Substitutions in a minibinder against arsenate reductase

The binder covers a surface of gammaproteobacterial arsenate reductase formed by loops and adjoining helices, where charged side chains lie among small polar ones. It is a 94-residue minibinder that meets this surface with its first and second helices. All structures and effects described here are predicted, and none rests on a binding measurement.

Target sequence: MSVEVYGINNCDTVKKARRWLEQQQIEYRFHDFRKDGLEKSQLDEWCEQLGWQNVINRRSTSWRELDDETKQALNEAKAKQLMLNKPTLIKRPILNDGEQILNGFNEKAWEQVLR

Starting binder sequence: SLAKVLKILEKLIDYLVKEQKYFKKKVAEKRKKNKSPAFGKKFQKLINDDEDALDSLDELFYDVENKADIEKFLKAAAAIYKQIQDHIKDIENA

This is the structural model for those sequences.
Amino acid sequence: MSVEVYGINNCDTVKKARRWLEQQQIEYRFHDFRKDGLEKSQLDEWCEQLGWQNVINRRSTSWRELDDETKQALNEAKAKQLMLNKPTLIKRPILNDGEQILNGFNEKAWEQVLR
Amino acid sequence: SLAKVLKILEKLIDYLVKEQKYFKKKVAEKRKKNKSPAFGKKFQKLINDDEDALDSLDELFYDVENKADIEKFLKAAAAIYKQIQDHIKDIENA
Repeated sequence: MSVEVYGINNCDTVKKARRWLEQQQIEYRFHDFRKDGLEKSQLDEWCEQLGWQNVINRRSTSWRELDDETKQALNEAKAKQLMLNKPTLIKRPILNDGEQILNGFNEKAWEQVLR
Repeated sequence: SLAKVLKILEKLIDYLVKEQKYFKKKVAEKRKKNKSPAFGKKFQKLINDDEDALDSLDELFYDVENKADIEKFLKAAAAIYKQIQDHIKDIENA
């Protein structure tokens, strides 16, 4: 089982998730959007599995910087383009255990998936 | 009322985001004159630090329910304000 975690190293929620994984002695690989980049095919998969509206982070500085016209006209294609251009718009962390993809850290949900 | 307080807290976030936007603008202006990779790396890190701190403040905002949460938010907001102002001084002196 290959556990993959995606996010930004300095994000508090990502740090919390990684600390939890380490405390559970679960092996994982971490992918940093800033250092390792983001592939369009990967973003497409996350949006397909989770829905683009659940992948885009509306609680971020990058979201607050978008003008109202852009926010009101948003659709999947535009959202993906924005997220590729500014990965801080992606809700993080993303967990992929090879079978399921989860976004955001929820200890109960991650425990259930990673049993 | 809590609704009035939350509106004020959100205005504080918006203010800090505008201050961070100003910092990013100044970095971009100075990058036209200073192409060194060290300059770019340093100030990109400071931009990222500010964005990450603001994202954490946003998380606090959405969890505010009581006076203790408000106080925690205000402490974090004040710290972020000082951080951004220090970064603005850094770029202005660069």

Each step makes substitutions in the working design, the best binder up to that point, and is compared with it. Target residues are labelled as such, and all others belong to the binder.

Step 1. With Y62E, binding is expected to stay level with the starting design. On helix 2, Y62 rests against target R59, and glutamate keeps that contact while adding a salt bridge. The charge pair brings no evident benefit, and Y62 stays.

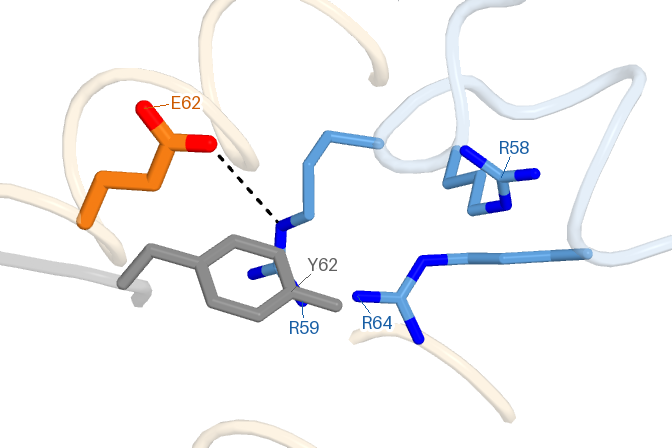
Y62E beside target R59 and R64, with the old side chain in gray, the new one in orange and target residues in blue. Here and below, any dashes link polar atoms that lie close in one sampled model; the description keeps to bonds found in a majority of the models.

Step 2. D14Q with K24Q is predicted to be affinity-reducing. On helix 1, D14 forms a salt bridge with target R64, and K24 with target E65. The variant cannot be placed reliably, but neutral glutamines cannot form these bridges, which may explain the loss. Neither is kept.

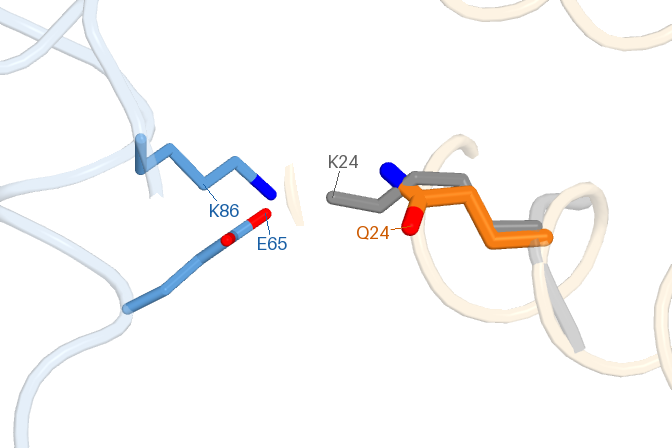
K24Q with target E65 and K86.

Step 3. If Y62F is made, predicted binding is comparable. Phenylalanine lies against target R59 as tyrosine does, suggesting that the hydroxyl contributes little. The working design is unchanged.

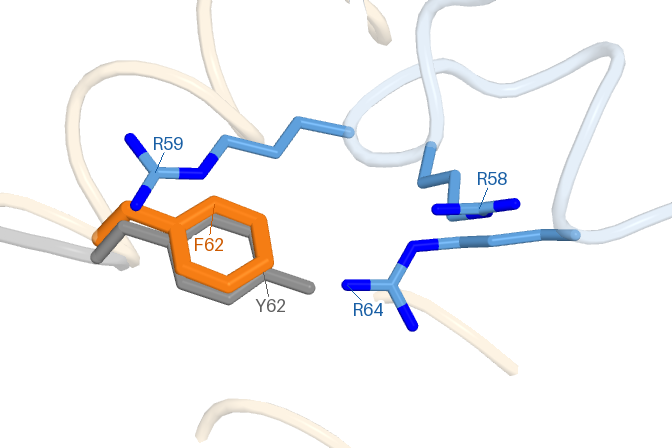
Y62F with target R59 and R64.

Step 4. The sequence containing N48L and D58E is predicted to bind far more loosely. On helix 2, N48 contacts target R34, while D58 contacts target R59 and pairs with target R64. The variant gives no dependable model of the complex, so the cause is unresolved, and both substitutions are dropped.

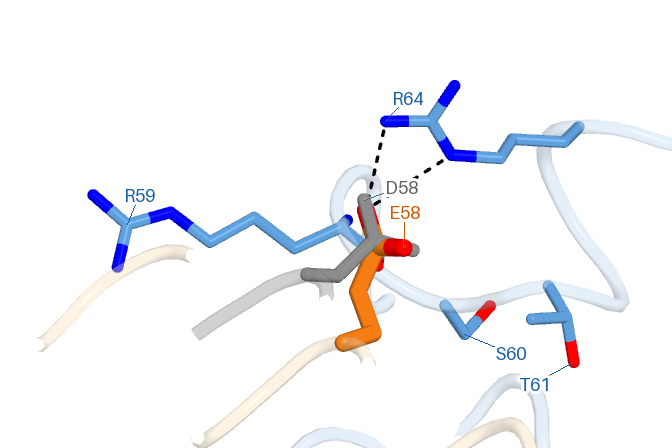
D58E with target R59, S60, T61 and R64.

Step 5. Once D58I is introduced, binding is expected to increase greatly. Isoleucine gives up the salt bridge to target R64 and sits against target R59 and S60. A branched nonpolar side chain probably fits this loop better than a carboxylate, which is costly to strip of water. D58I enters the working design.

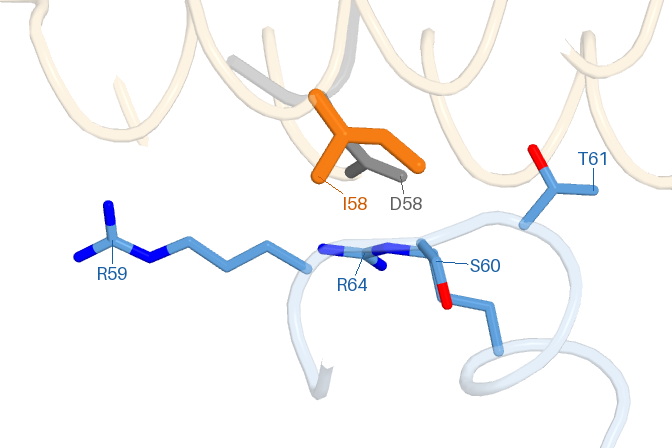
D58I with target R59, S60, T61 and R64.

Step 6. E10D with S56N is predicted to be affinity-enhancing. On helix 1, D10 preserves the salt bridge to target R64. On helix 2, N56 retains serine's hydrogen bond to target D12 and adds bonds to the backbone of target N10 and D12. The amide's reach is a plausible explanation, although the substitutions are not tested separately. Both are carried forward.

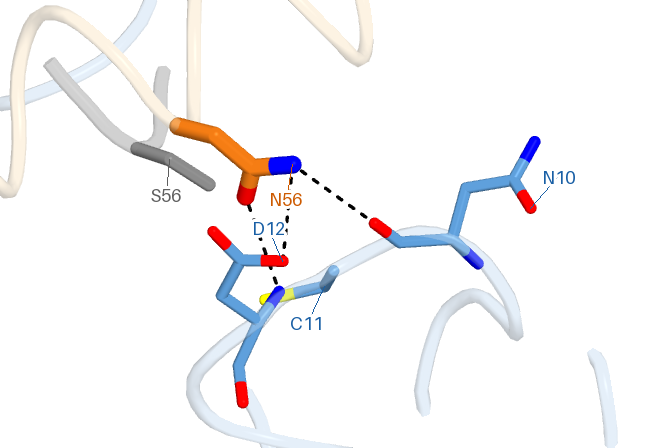
S56N with target N10, C11 and D12.

Step 7. If K24H and N56H are made, predicted binding is poorer. H24 only grazes target E65, losing the salt bridge, and H56 still bonds to target D12 but no longer to the loop backbone. Either loss could outweigh the polar contacts gained elsewhere. K24 and N56 stay.

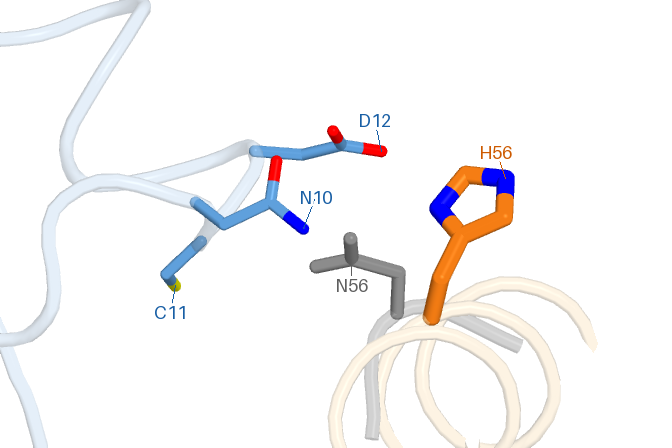
N56H with target N10, C11 and D12.

Step 8. The sequence containing D10W is modelled as binding more loosely. Tryptophan lies against target R64 in place of the salt bridge, while I13 loses contact with target R64 and V17 with target T61. The bulky ring may unsettle helix 1 as well as removing a useful charge. D10 is retained.

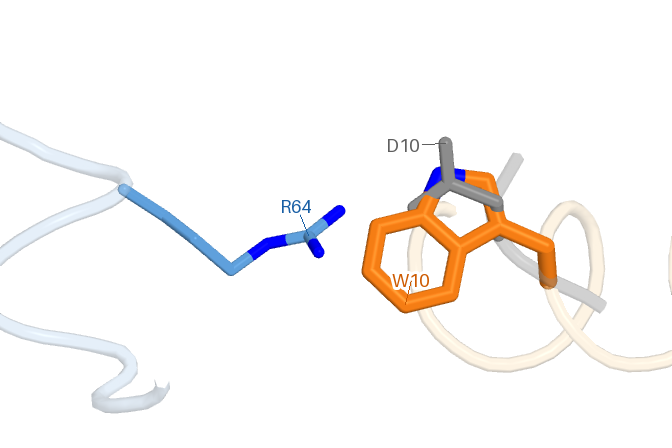
D10W with target R64.

Step 9. With Q20Y and K21R, binding is expected to increase. These helix 1 positions previously made little contact. Y20 now rests on target T61 and E65, and R21 forms a salt bridge with target E65. E51 also gains polar contacts with target R34, S62 and T88. The broader interface probably accounts for the gain, and the pair joins the working design.

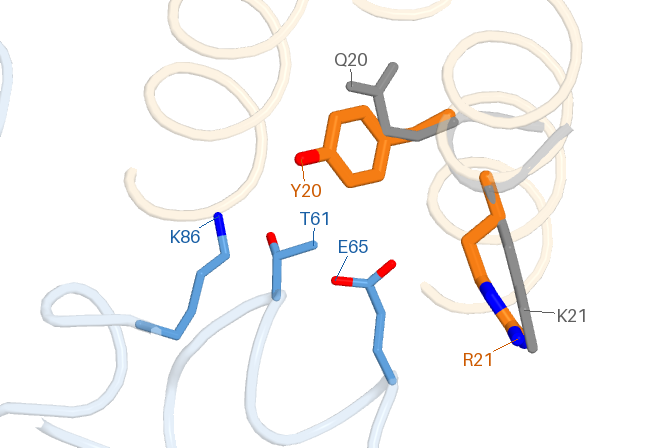
Q20Y and K21R with target T61, E65 and K86.

Step 10. L54K with D55L is predicted to be strongly affinity-reducing. On helix 2, L54 contacts target T61, while D55 hydrogen-bonds to that residue's side chain and backbone and pairs with target R92. No reliable binding arrangement emerges for the variant. Leucine cannot supply those polar bonds, and lysine may be ill-suited to a packing position. Neither is adopted.

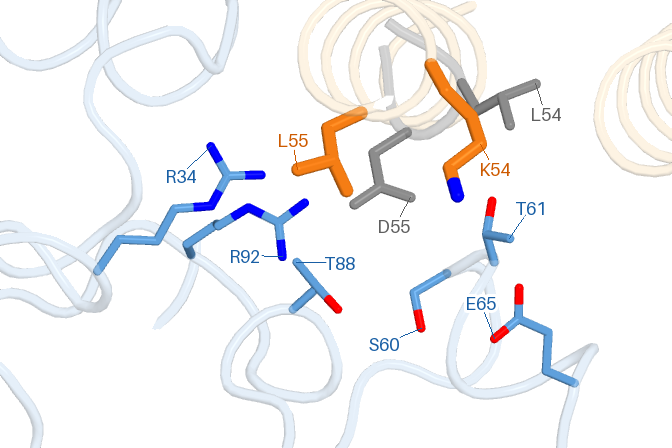
L54K and D55L with target S60, T61, E65 and R92.

Step 11. If N48D is made, binding is expected to be comparable. Aspartate adds a salt bridge to the existing contact with target R34, while Y20 loses contact with target E65. E51 and D52 already pair with that arginine, so further negative charge may be redundant. N48 stays.

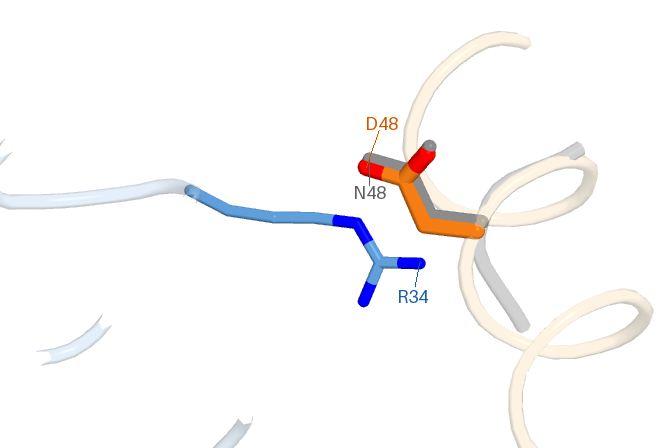
N48D with target R34.

Step 12. The sequence containing R21H and E51S is predicted to bind more loosely. H21 loses the bridge to target E65. Serine appears too short to replace E51, which reaches from helix 2 to pair with target R34 and K86 and hydrogen-bond to target S62 and T88. Both losses may contribute, and the pair is set aside.

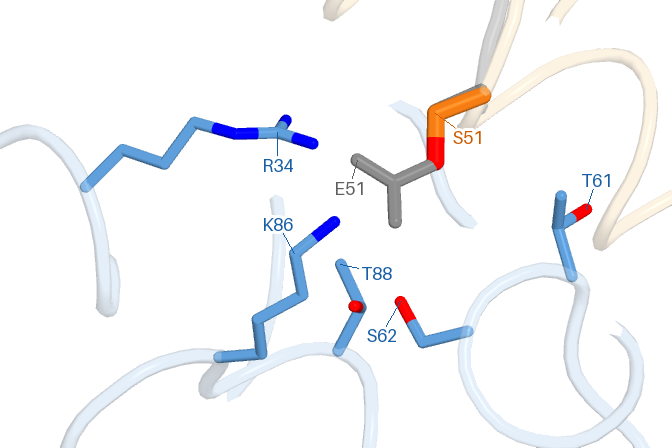
E51S with target R34, S62, K86 and T88.

Step 13. Once I13V and N56E are introduced, binding is expected to stay level. Valine preserves the contact with target R64. E56 keeps a backbone hydrogen bond to target D12, but loses asparagine's other hydrogen bonds and brings like charges together. New packing by V17, E51 and I58 may compensate. The working design is unchanged.

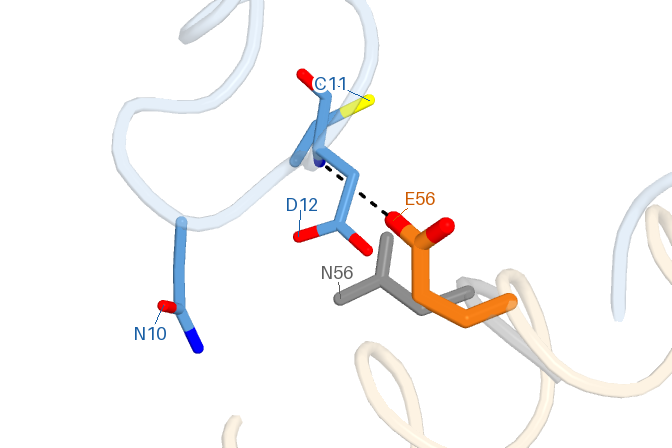
N56E with target N10, C11 and D12.

Step 14. R31M with D63K is predicted to be affinity-neutral. Neither position, on helices 1 and 2 respectively, engages the target consistently before or after, which fits the lack of effect. Neither substitution is kept.

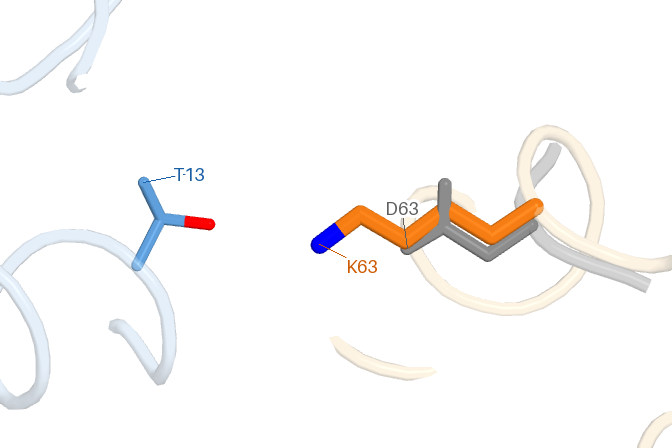
D63K with target T13.

Step 15. If E51T and I58V are made, predicted binding is poorer. Threonine loses the salt bridges and hydrogen bonds of E51, and valine keeps contact with target R59 but not target S60. Shorter reach at either position could be responsible, so E51 and I58 remain.

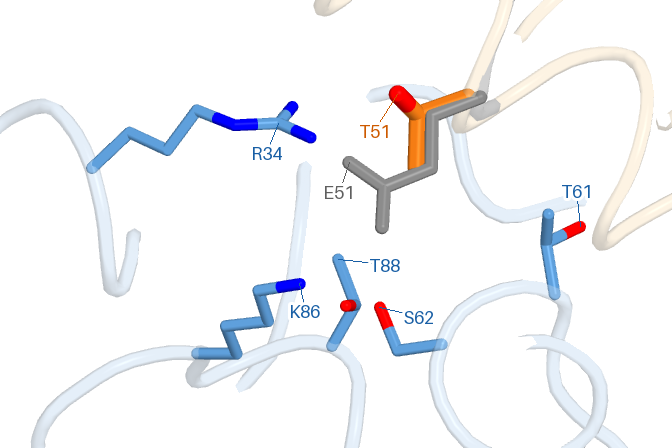
E51T with target R34, S62, K86 and T88.

Step 16. The sequence containing D55E is predicted to bind far more loosely. Glutamate retains the hydrogen bonds to target T61 and the bridge to target R92, so the contacts do not explain the result. One possibility is that the site accommodates the extra methylene only with strain. D55 stays.

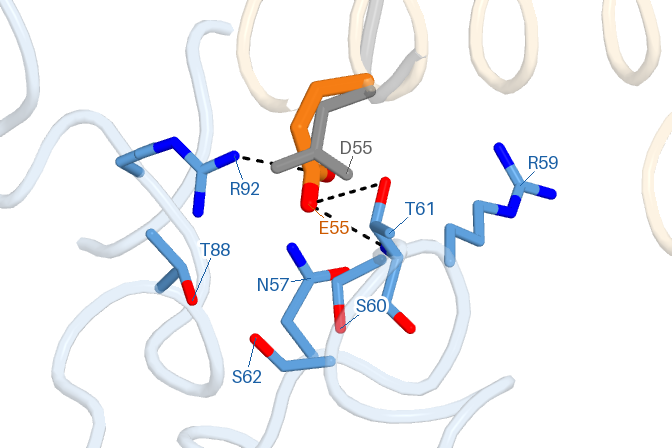
D55E with target S60, T61 and R92.

Step 17. With D10Q and E51H, binding is expected to decrease. Q10 replaces the salt bridge to target R64 with a hydrogen bond. H51 still bonds to target S62 but loses the bridges to target R34 and K86. Removing negative charge opposite these basic residues is a likely cause, and both substitutions are dropped.

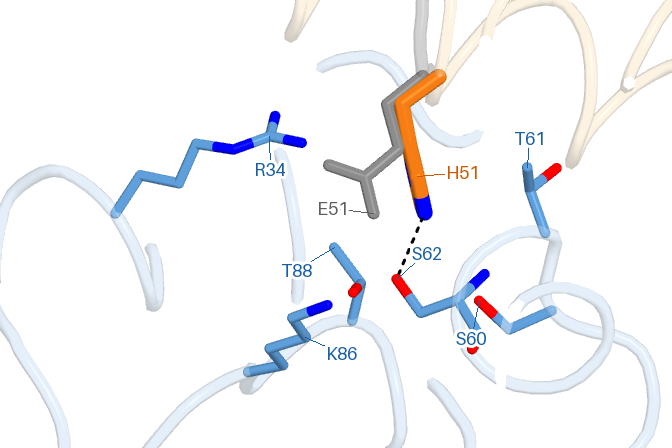
E51H with target R34, S62, K86 and T88.

Step 18. R21F with L54M is predicted to be affinity-neutral. F21 scarcely reaches target E65, while methionine takes over leucine's contact with target T61. The R21 salt bridge thus seems dispensable in this combination, perhaps because Y20 and K24 still engage target E65. The working design is unchanged.

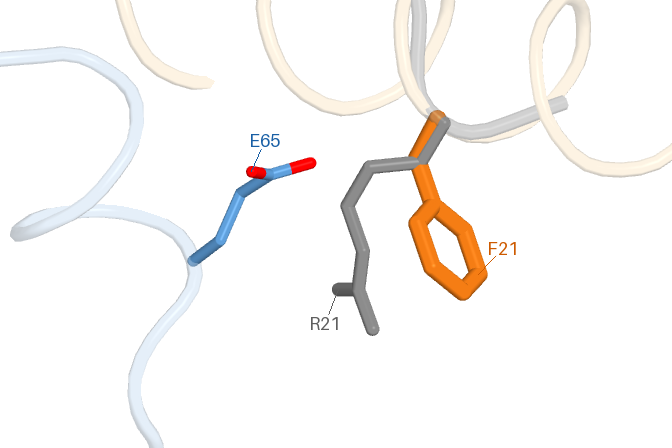
R21F with target E65.

Step 19. If F61Y is made, predicted binding is comparable. Either ring at this helix 2 position only brushes target R64, so the hydroxyl apparently finds no useful partner. F61 stays.

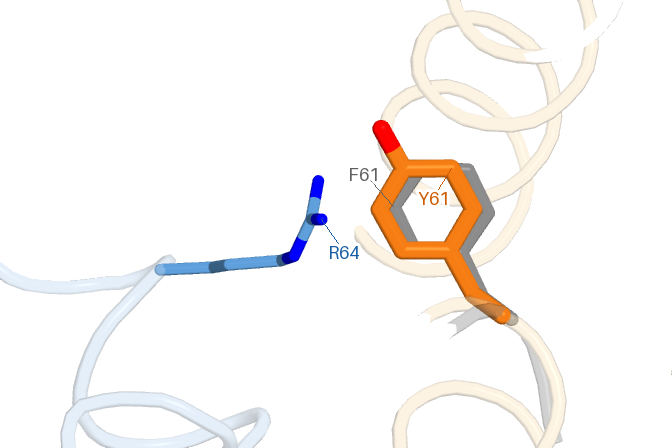
F61Y with target R64.

The best design overall is the one from step 9, which carries E10D, Q20Y, K21R, S56N and D58I. It is predicted to bind far better than the starting design, and its interface is modelled with confidence.

Final binder sequence: SLAKVLKILDKLIDYLVKEYRYFKKKVAEKRKKNKSPAFGKKFQKLINDDEDALDNLIELFYDVENKADIEKFLKAAAAIYKQIQDHIKDIENA

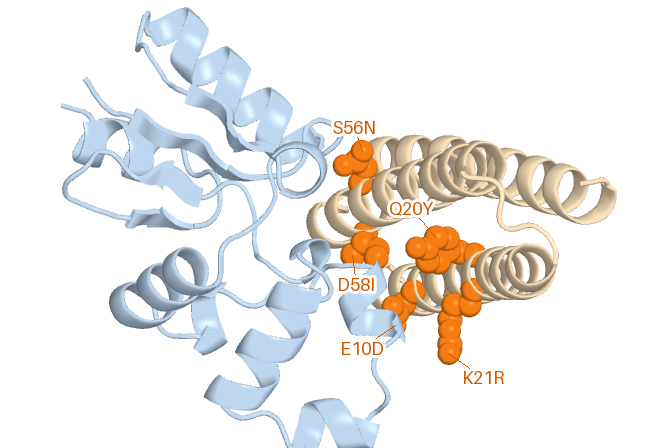
The final complex, with the target in pale blue, the binder in pale orange and the side chains that differ from the start as orange spheres.

The predictions favor a binder that sets acidic side chains of suitable length against the target's basic residues. On helix 2, this means aspartate at 55 for target T61 and R92, and glutamate at 51 for target R34 and K86, although position 51 is only varied alongside others. Position 58 is the exception, where isoleucine against target R59 and S60 is much preferred to aspartate. Asparagine at 56 suits the backbone of target N10 and D12, though glutamate is tolerated together with I13V, and leucine or methionine at 54 covers target T61.

On helix 1, the favored designs place acids at 10 and 14 beside target R64, and surround target E65 with tyrosine at 20, lysine at 24 and, less critically, arginine at 21. The clearest changes to avoid are lengthening D55 and placing tryptophan at 10. Paired substitutions also argue against neutral side chains at 24 or 51. Extra salt bridges from positions 48 and 62 offer no predicted gain, which suggests that fit matters more on this surface than added charge.